User: A glutamate on one helix of my target, a DUF1654 domain-containing protein from Gammaproteobacteria, sits among a nanobody's serines and aromatic rings. How do the two proteins meet?

Target: MSAQFKAAASYQQLSRRIQQQIARARDREQFAVTVYRFDEDDPAAWERMLGEFEELDYVSVSRVGVAEALITWNAAEAEAAS

Starting nanobody: QVQLVESGGGMVQPGGSLRLSCAASGFTFSSSWMSWVRRAPGKGPEWVSVISSSGYFTSYADSVEGRFTISRDNAKNTLYLQMNSLKPEDTALYYCARENIFLGPEGVYWGQGTQVTVSS

Predicted complex (target, then binder):
């Protein structure tokens, strides 16, 4: 297998990965996801994105490790907020 | 009353560019996440892009990443979609929506849409 350069996680790859995890949880009627920061992800982008989620009243973010966060949300409060 | 009014669509040749606008009223735009959704002829809605309230978090469907850029101007209550390198498969009715990424687009209010047609 050729050394395929997997781009260092750009902001867009990180955001897409998180959005896809949330969408999959949504499809399974789950209200929590555990997300991971990979070595190629920018740590500053990671922290800023978690902050964007935390600003939503119906979302909680727990940093359960240096590169691991649990995102949980309340669907009823999310519906009321929108 | 919540209102979302899309504009900026039109006919372009492949490779062309368009910039869509969405004027929002009736809710606190600067506190809302927003998205673009499109509906191609005979197909159901397809999520295109999302942007957070501050504009920092953005995400795109694989089919448009690298070609489309979502942005917002909170002072003007306006959402934008810059579409570059347009392809015939981008032909669709484009809607902006209040987005709750956690509930998905089915629960959000849509405007009338703006038609984008890409053909040679």
């Amino acid at each position: 297998m050729s050394a395929q350069f997997k781009a260092a996680a750009s902001y867009q790859q990180l955001s897409r990965r998180i959005q896809q995890q949330i969408a999959r949880a949504r499809d399974r009627e789950q209200f929590a996801v555990t997300v991971y920061r990979f070595d190629e992800d920018d740590p500053a982008a990671w922290e800023r994105m978690l902050g964007e989620f935390e600003e939503l009243d119906y979302v909680s973010v727990s940093r359960v490790g240096v590169a691991e966060a649990l995102i949980t949300w309340n669907a009823a409060e999310a519906e009321a907020a929108s | 009353q919540v209102q979302l009014v899309e504009s900026g669509g039109g006919m372009v040749q492949p490779g062309g560019s368009l910039r869509l606008s969405c004027a929002a009223s009736g809710f606190t735009f600067s506190s809302s996440w927003m998205s673009w959704v499109r509906r191609a002829p005979g197909k159901g809605p397809e999520w295109v892009s999302v942007i957070s309230s501050s504009g920092y978090f953005t995400s795109y469907a694989d089919s448009v990443e690298g070609r489309f850029t979502i942005s917002r101007d909170n002072a003007k209550n306006t959402l934008y979609l810059q579409m570059n390198s347009l392809k015939p498969e981008d032909t669709a009715l484009y809607y902006c929506a209040r987005e709750n990424i956690f509930l998905g687009p089915e629960g959000v209010y849509w405007g009338q849409g703006t038609q984008v047609t890409v053909s040679s």

Reply: All structures and outcomes here come from computation, not experiment. Numbering runs sequentially along each chain rather than by an antibody scheme.

That glutamate is target Glu52, which meets the binder's CDR1 and CDR2 loops. CDR3 reaches a hydrophobic patch around target Ile22, Phe53 and Trp73, while the binder's framework residues Asp62 and Glu65 form salt bridges with target Arg16.

User: Binder Ser54, in CDR2, hydrogen-bonds to target Glu52. What does S54R do?

Reply: It ranks far better and becomes the best design so far. Arg54 forms salt bridges with target Glu52 and Glu55, and its backbone bonds to Glu52, as do those of binder Ser53 and Gly55. A long, positive side chain probably suits these acids and helps seat the loop.

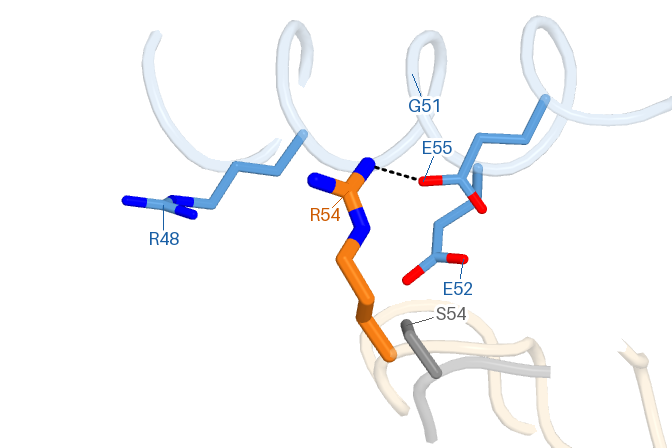
S54R beside target Glu52 and Glu55, with the old side chain gray, the new one orange and target residues blue. Throughout, dashed lines are the polar contacts of just the one model drawn; the text counts only contacts that most of the models share.

User: With Arg54 in place, what about F57G? Phe57 of CDR2 lies against target Ser15, Ile18, Gln19, Met49 and Phe53.

Reply: That design ranks far worse, and no reliable binding pose emerges. Glycine removes a ring that spans two target helices, likely leaving a gap and loosening the loop.

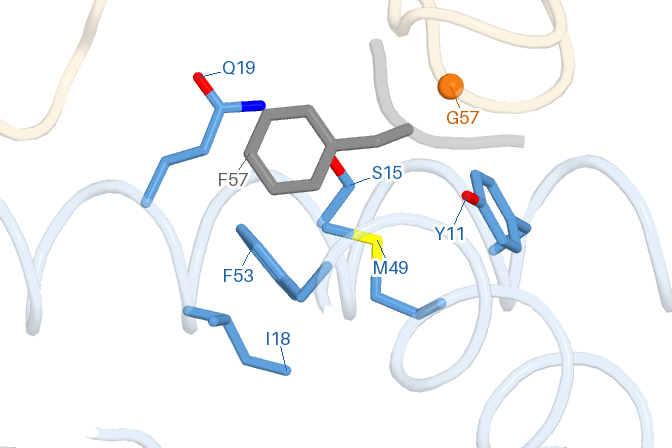
F57G near target Ile18, Met49 and Phe53.

User: The binder's framework residue Val50 only grazes target Gln19. How does V50W fare?

Reply: It ranks far worse than the best design so far. Trp50 rests on Gln19 and CDR2 gains contacts with target Glu52 and Glu55, but binder Phe57 loses touch with Gln19. The bulky indole may crowd Phe57, though the contacts alone don't explain so large a drop.

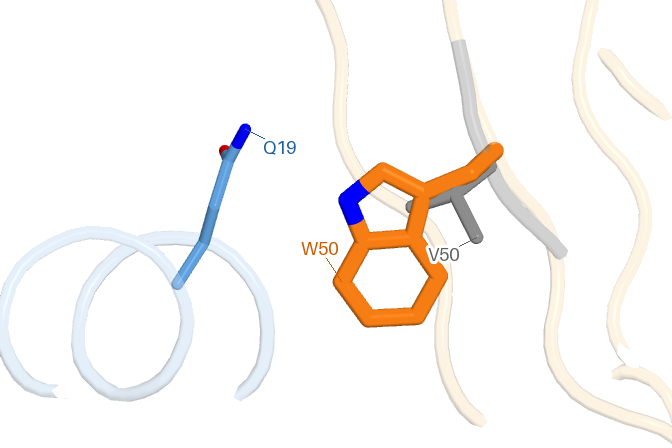
V50W beside target Gln19.

User: Consider S53G+Y56G+F57I in CDR2. Besides Phe57, this replaces Ser53 and Tyr56, whose backbones bond to target Glu52. The tyrosine also leans on target Tyr11, Arg48 and Glu52.

Reply: The combination ranks far worse, with no dependable placement on the target. Losing two rings and adding flexible glycines could each hurt, and their effects can't be separated here.

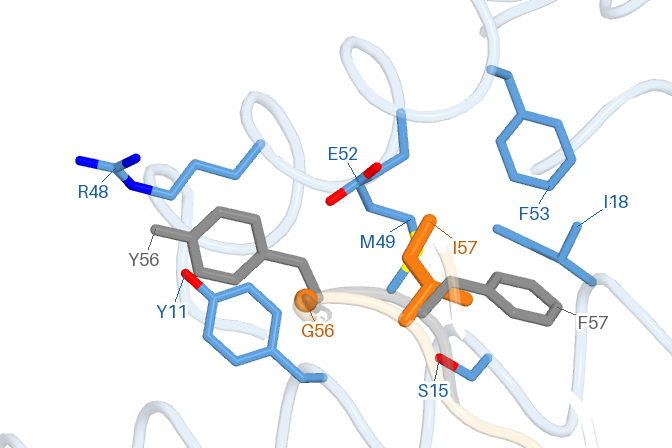
F57I and Y56G, overlaid on the earlier design's pose, near target Arg48, Glu52 and Phe53.

User: Binder Ser52 sits against target Glu52 and hydrogen-bonds to it. What happens with S52P?

Reply: The result ranks far worse, and its position on the target is uncertain. Proline has neither a hydroxyl nor a backbone NH to donate a hydrogen bond, and its ring may distort CDR2.

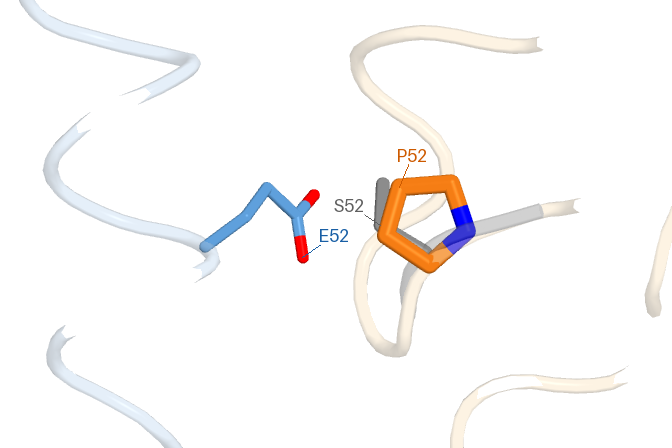
S52P next to target Glu52.

User: And F57L, at the binder ring that lies between target Ile18, Met49 and Phe53?

Reply: Leucine ranks far worse, yielding no convincing complex. Together with the glycine result, this suggests that hydrophobicity alone is insufficient and that the space favors phenylalanine's broad, flat shape.

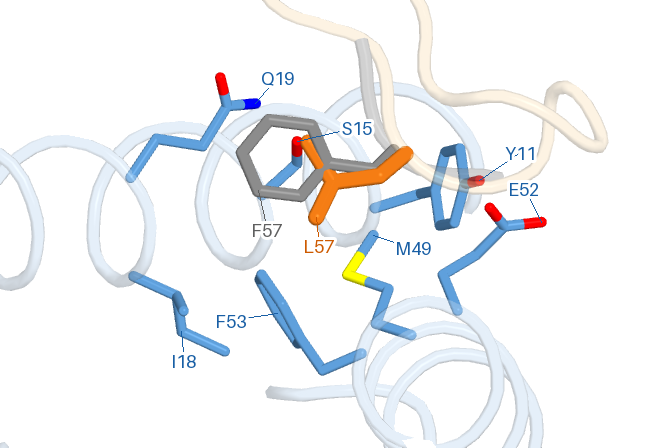
F57L among target Ile18, Gln19, Met49 and Phe53.

User: R54S+Y56G+F57T changes the binder arginine paired with target Glu52 and Glu55, plus both CDR2 rings lying on the helices. Where does it land?

Reply: It ranks far worse and has no settled pose. Serine is already the poorer choice at binder position 54, and stripping away the aromatic surface probably adds to the loss.

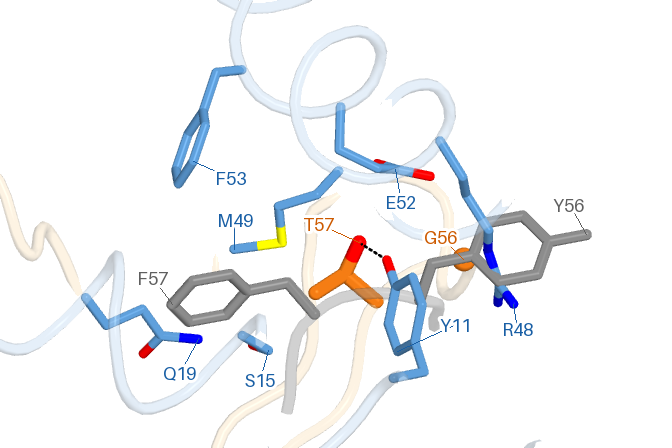
F57T and Y56G near target Tyr11, Met49 and Glu52.

User: In CDR1, Trp33 covers target Glu52, Phe53 and Leu56 and hydrogen-bonds to the Glu52 backbone. What about W33N?

Reply: This change ranks far worse, and the nanobody can't be placed reliably. Asparagine can donate a hydrogen bond, but is presumably too small and polar to replace the indole's packing.

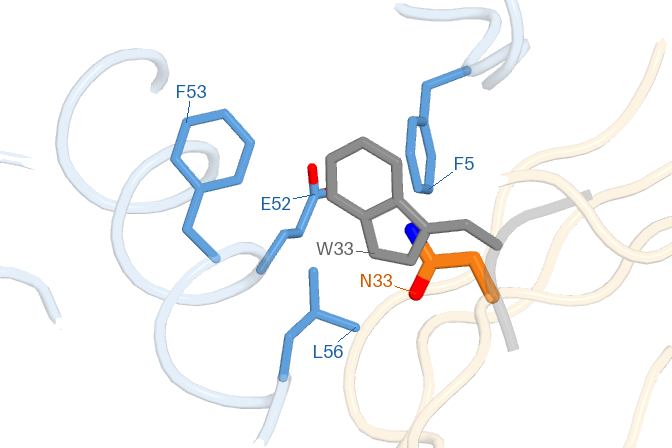
W33N facing target Glu52, Phe53 and Leu56.

User: R54L+L103D+G104Y alters the salt-bridging arginine and two CDR3 residues. Leu103 contacts target Glu79, and Gly104 brushes target Arg26. How does it compare?

Reply: Against the best design so far, it ranks far worse, without a clear docking arrangement. Leucine cannot form salt bridges, aspartate may repel Glu79, and tyrosine may not fit where glycine does. Any of these could contribute.

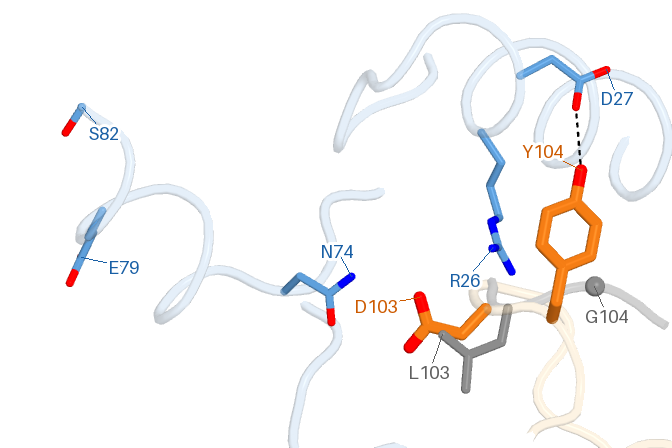
L103D and G104Y near target Arg26 and Glu79.

User: What of S52T+S59R+G104N? Binder Ser52 and Ser59 hydrogen-bond to target Glu52 and Gln19 respectively, and Gly104 lies at the edge of target Arg26.

Reply: Together they rank far worse, leaving the pose unresolved. Threonine's extra methyl might crowd CDR2, or the new arginine might sit too near target Arg16, but no single change can be blamed.

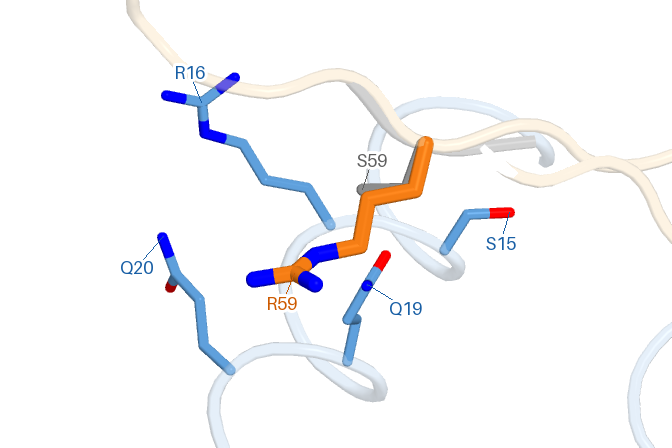
S59R, overlaid on the earlier design's pose, near target Arg16 and Gln19.

User: Suppose binder Arg54, which bridges to target Glu52 and Glu55, changes alone, as R54D?

Reply: Aspartate ranks far worse and gives no trustworthy pose. An acid facing two acids is expected to be repelled, which fits arginine's advantage over neutral serine.

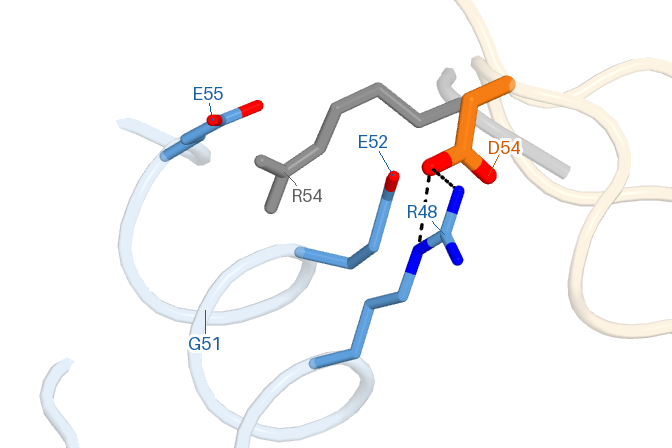
R54D beside target Glu52 and Glu55.

User: Thr58 of CDR2 bonds through its backbone to target Ser15. What does T58I do?

Reply: It ranks better, so the best design so far now carries S54R+T58I. Ile58 keeps the same backbone bond and adds no new contact, which leaves the gain unexplained.

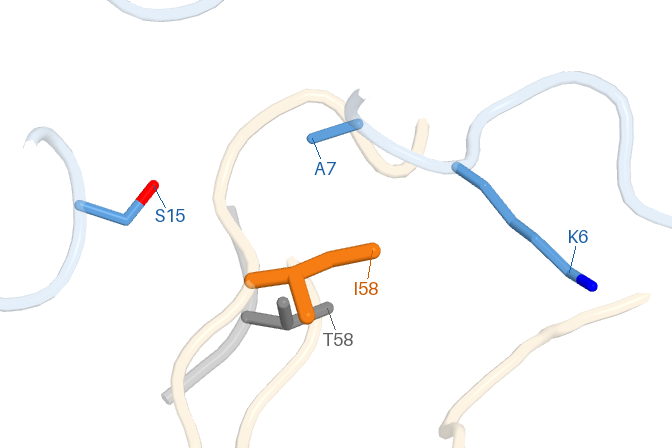
T58I near target Lys6, Ala7 and Ser15.

User: How about N100H+I101M+F102R in CDR3? Asn100 hydrogen-bonds to target Tyr58 and the Ala78 backbone. Ile101 touches target Ile22 and bonds through its backbone to target Arg26. Phe102 nestles among target Ile22, Phe53, Tyr58, Val59 and Trp73.

Reply: This design ranks far worse. The pose shifts: binder Met101 takes over much of the hydrophobic patch, Arg102 only skims target Arg26, and His100 meets target Ala81. Binder Leu103 also loses target Glu79. Plausibly the patch rejects a charge and the loop rearranges, although the changes aren't isolated.

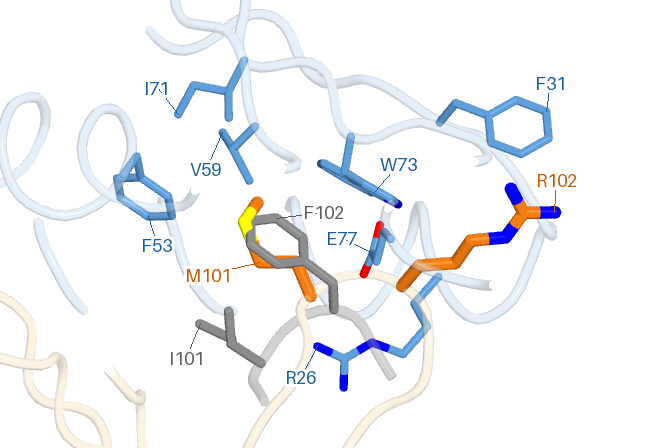
I101M and F102R with target Arg26, Phe53, Val59 and Trp73.

User: And R54H+R98S+I101Q? Along with the binder's salt-bridging Arg54 and its Ile101 on target Ile22, this changes Arg98 of CDR3, which lightly touches target Ala81 and Ser82.

Reply: The set ranks far worse. His54 still contacts target Glu52 and hydrogen-bonds to Glu55, but the salt bridges disappear. Gln101 keeps isoleucine's contacts, and Ser98 has no stable partner. Binder Asn100 and Phe102 lose target Ala78 and Tyr58 respectively. Histidine being mostly uncharged may matter, as may the disturbance to CDR3.

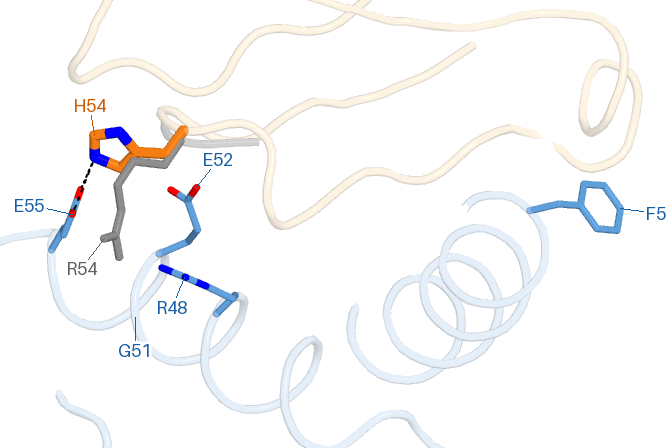
R54H near target Glu52 and Glu55.

User: Take W33L+G55Y+Y56W. Binder Trp33 lies over target Glu52, Phe53 and Leu56. The backbones of binder Gly55 and Tyr56 bond to Glu52, and the tyrosine also rests on target Arg48.

Reply: It ranks far worse, and no well-defined complex is predicted. Leucine offers less surface than tryptophan, while the larger rings may deform the CDR2 turn around Glu52.

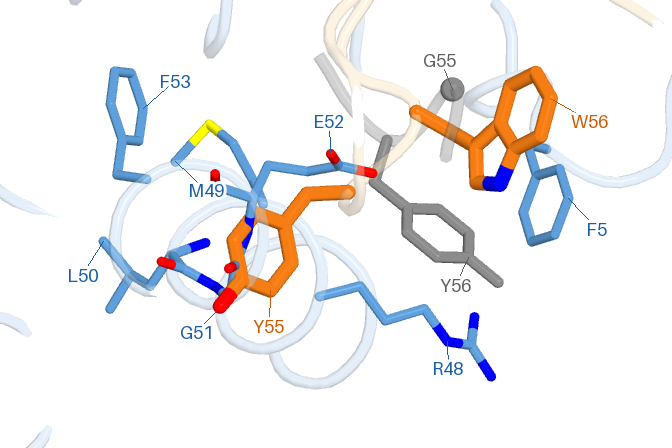
Y56W and G55Y, overlaid on the earlier design's pose, near target Arg48 and Glu52.

User: Y56W+F57H+I101Q changes the binder residues on target Arg48, Met49 and Ile22 respectively, with rings still at both CDR2 positions. What follows?

Reply: A design that ranks far worse, with its orientation in doubt. Ring size and polarity may matter as much as having a ring, though the polar glutamine in CDR3 could share the responsibility.

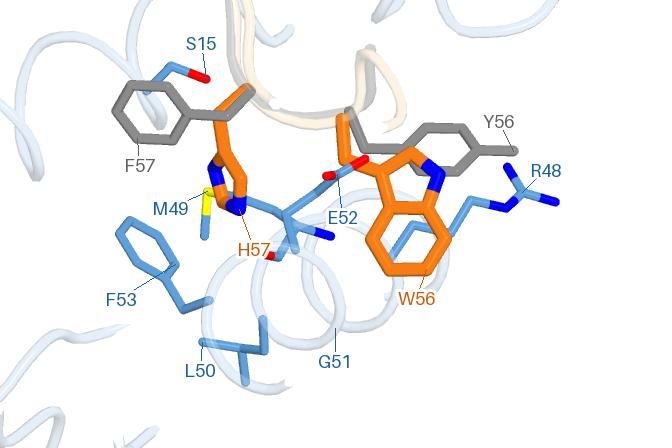
F57H and Y56W, overlaid on the earlier design's pose, near target Arg48, Met49 and Phe53.

User: What about W33Y+S53G+R54S? All three binder residues contact target Glu52, with Trp33 also reaching target Phe53 and Leu56, and Arg54 reaching target Glu55.

Reply: These changes rank far worse and produce no credible pose. Giving up arginine is costly by itself, and a smaller ring and a more flexible loop may compound that.

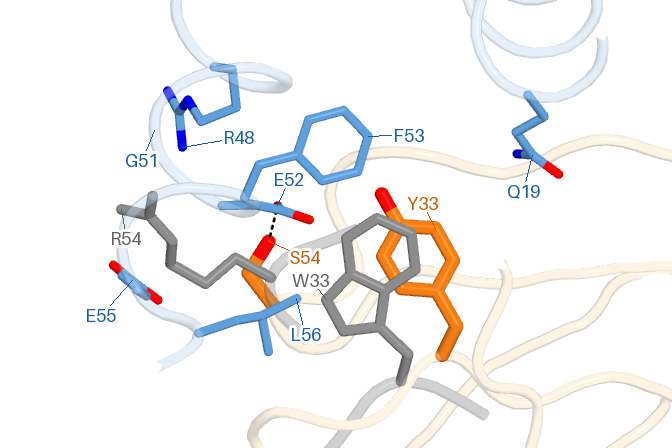
R54S and W33Y with target Glu52, Phe53, Glu55 and Leu56.

User: How does I58H+E99T+V108G do? Binder Ile58 has its backbone bond to target Ser15, while Glu99 and Val108 in CDR3 make no lasting contact with the target.

Reply: It ranks better, and all three changes are kept. His58 retains the backbone bond, Thr99 still has no steady partner, and Gly108 just reaches target Ser82. Binder Phe102 gains target Leu56, while Asn100 loses its bond to target Ala78. CDR3 may settle differently, but the contacts don't show which change helps.

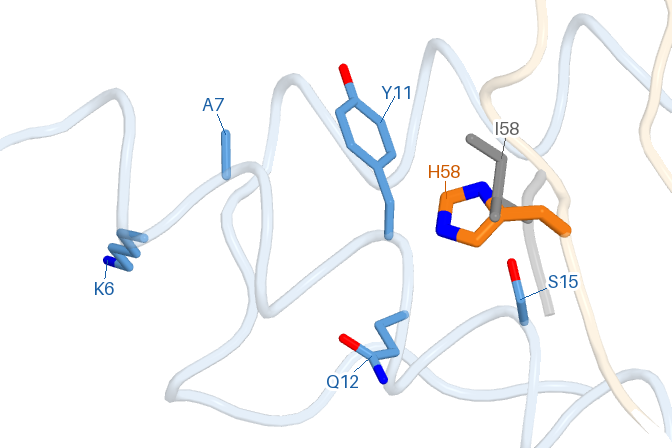
I58H near target Tyr11, Gln12 and Ser15.

User: Which design is best overall, and what does this target want from a binder?

Reply: The best carries S54R+T58H+E99T+V108G. It ranks far better than the start, and its interface is predicted with confidence.

Its sequence: QVQLVESGGGMVQPGGSLRLSCAASGFTFSSSWMSWVRRAPGKGPEWVSVISSRGYFHSYADSVEGRFTISRDNAKNTLYLQMNSLKPEDTALYYCARTNIFLGPEGGYWGQGTQVTVSS

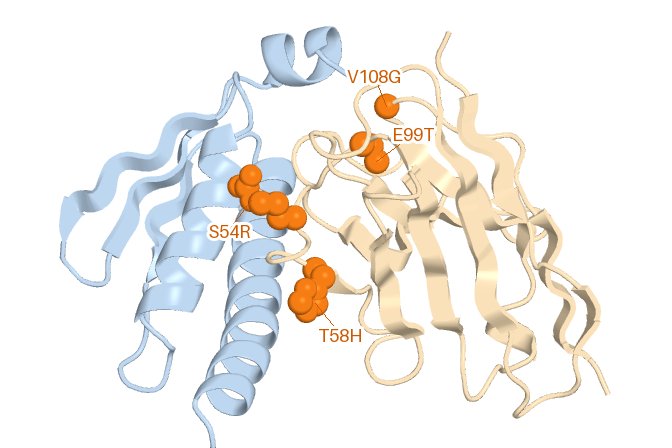
The whole final complex, with the target pale blue, the binder pale orange and side chains that differ from the start as orange spheres.

The predictions favor a CDR2 that surrounds target Glu52 with hydrogen bonds, from binder Ser52 and the loop's backbone, and presents a positive Arg54 to that acidic stretch of helix. They also favor large aromatics, binder Trp33 and Phe57, against target Phe53 and its neighbors.

Binder Tyr56 and the hydrophobic CDR3 run of Ile101, Phe102 and Leu103 look worth keeping, though that evidence comes only from combined changes. Binder Asp62 and Glu65 pair with target Arg16 but are never varied. Binder position 58 bonds through its backbone and accepts quite different side chains.

The predictions disfavor an acid at binder position 54, proline at 52, tryptophan at 50 and smaller side chains at 33 or 57. Less certainly, they disfavor extra glycines in CDR2 and a charge aimed at the hydrophobic patch.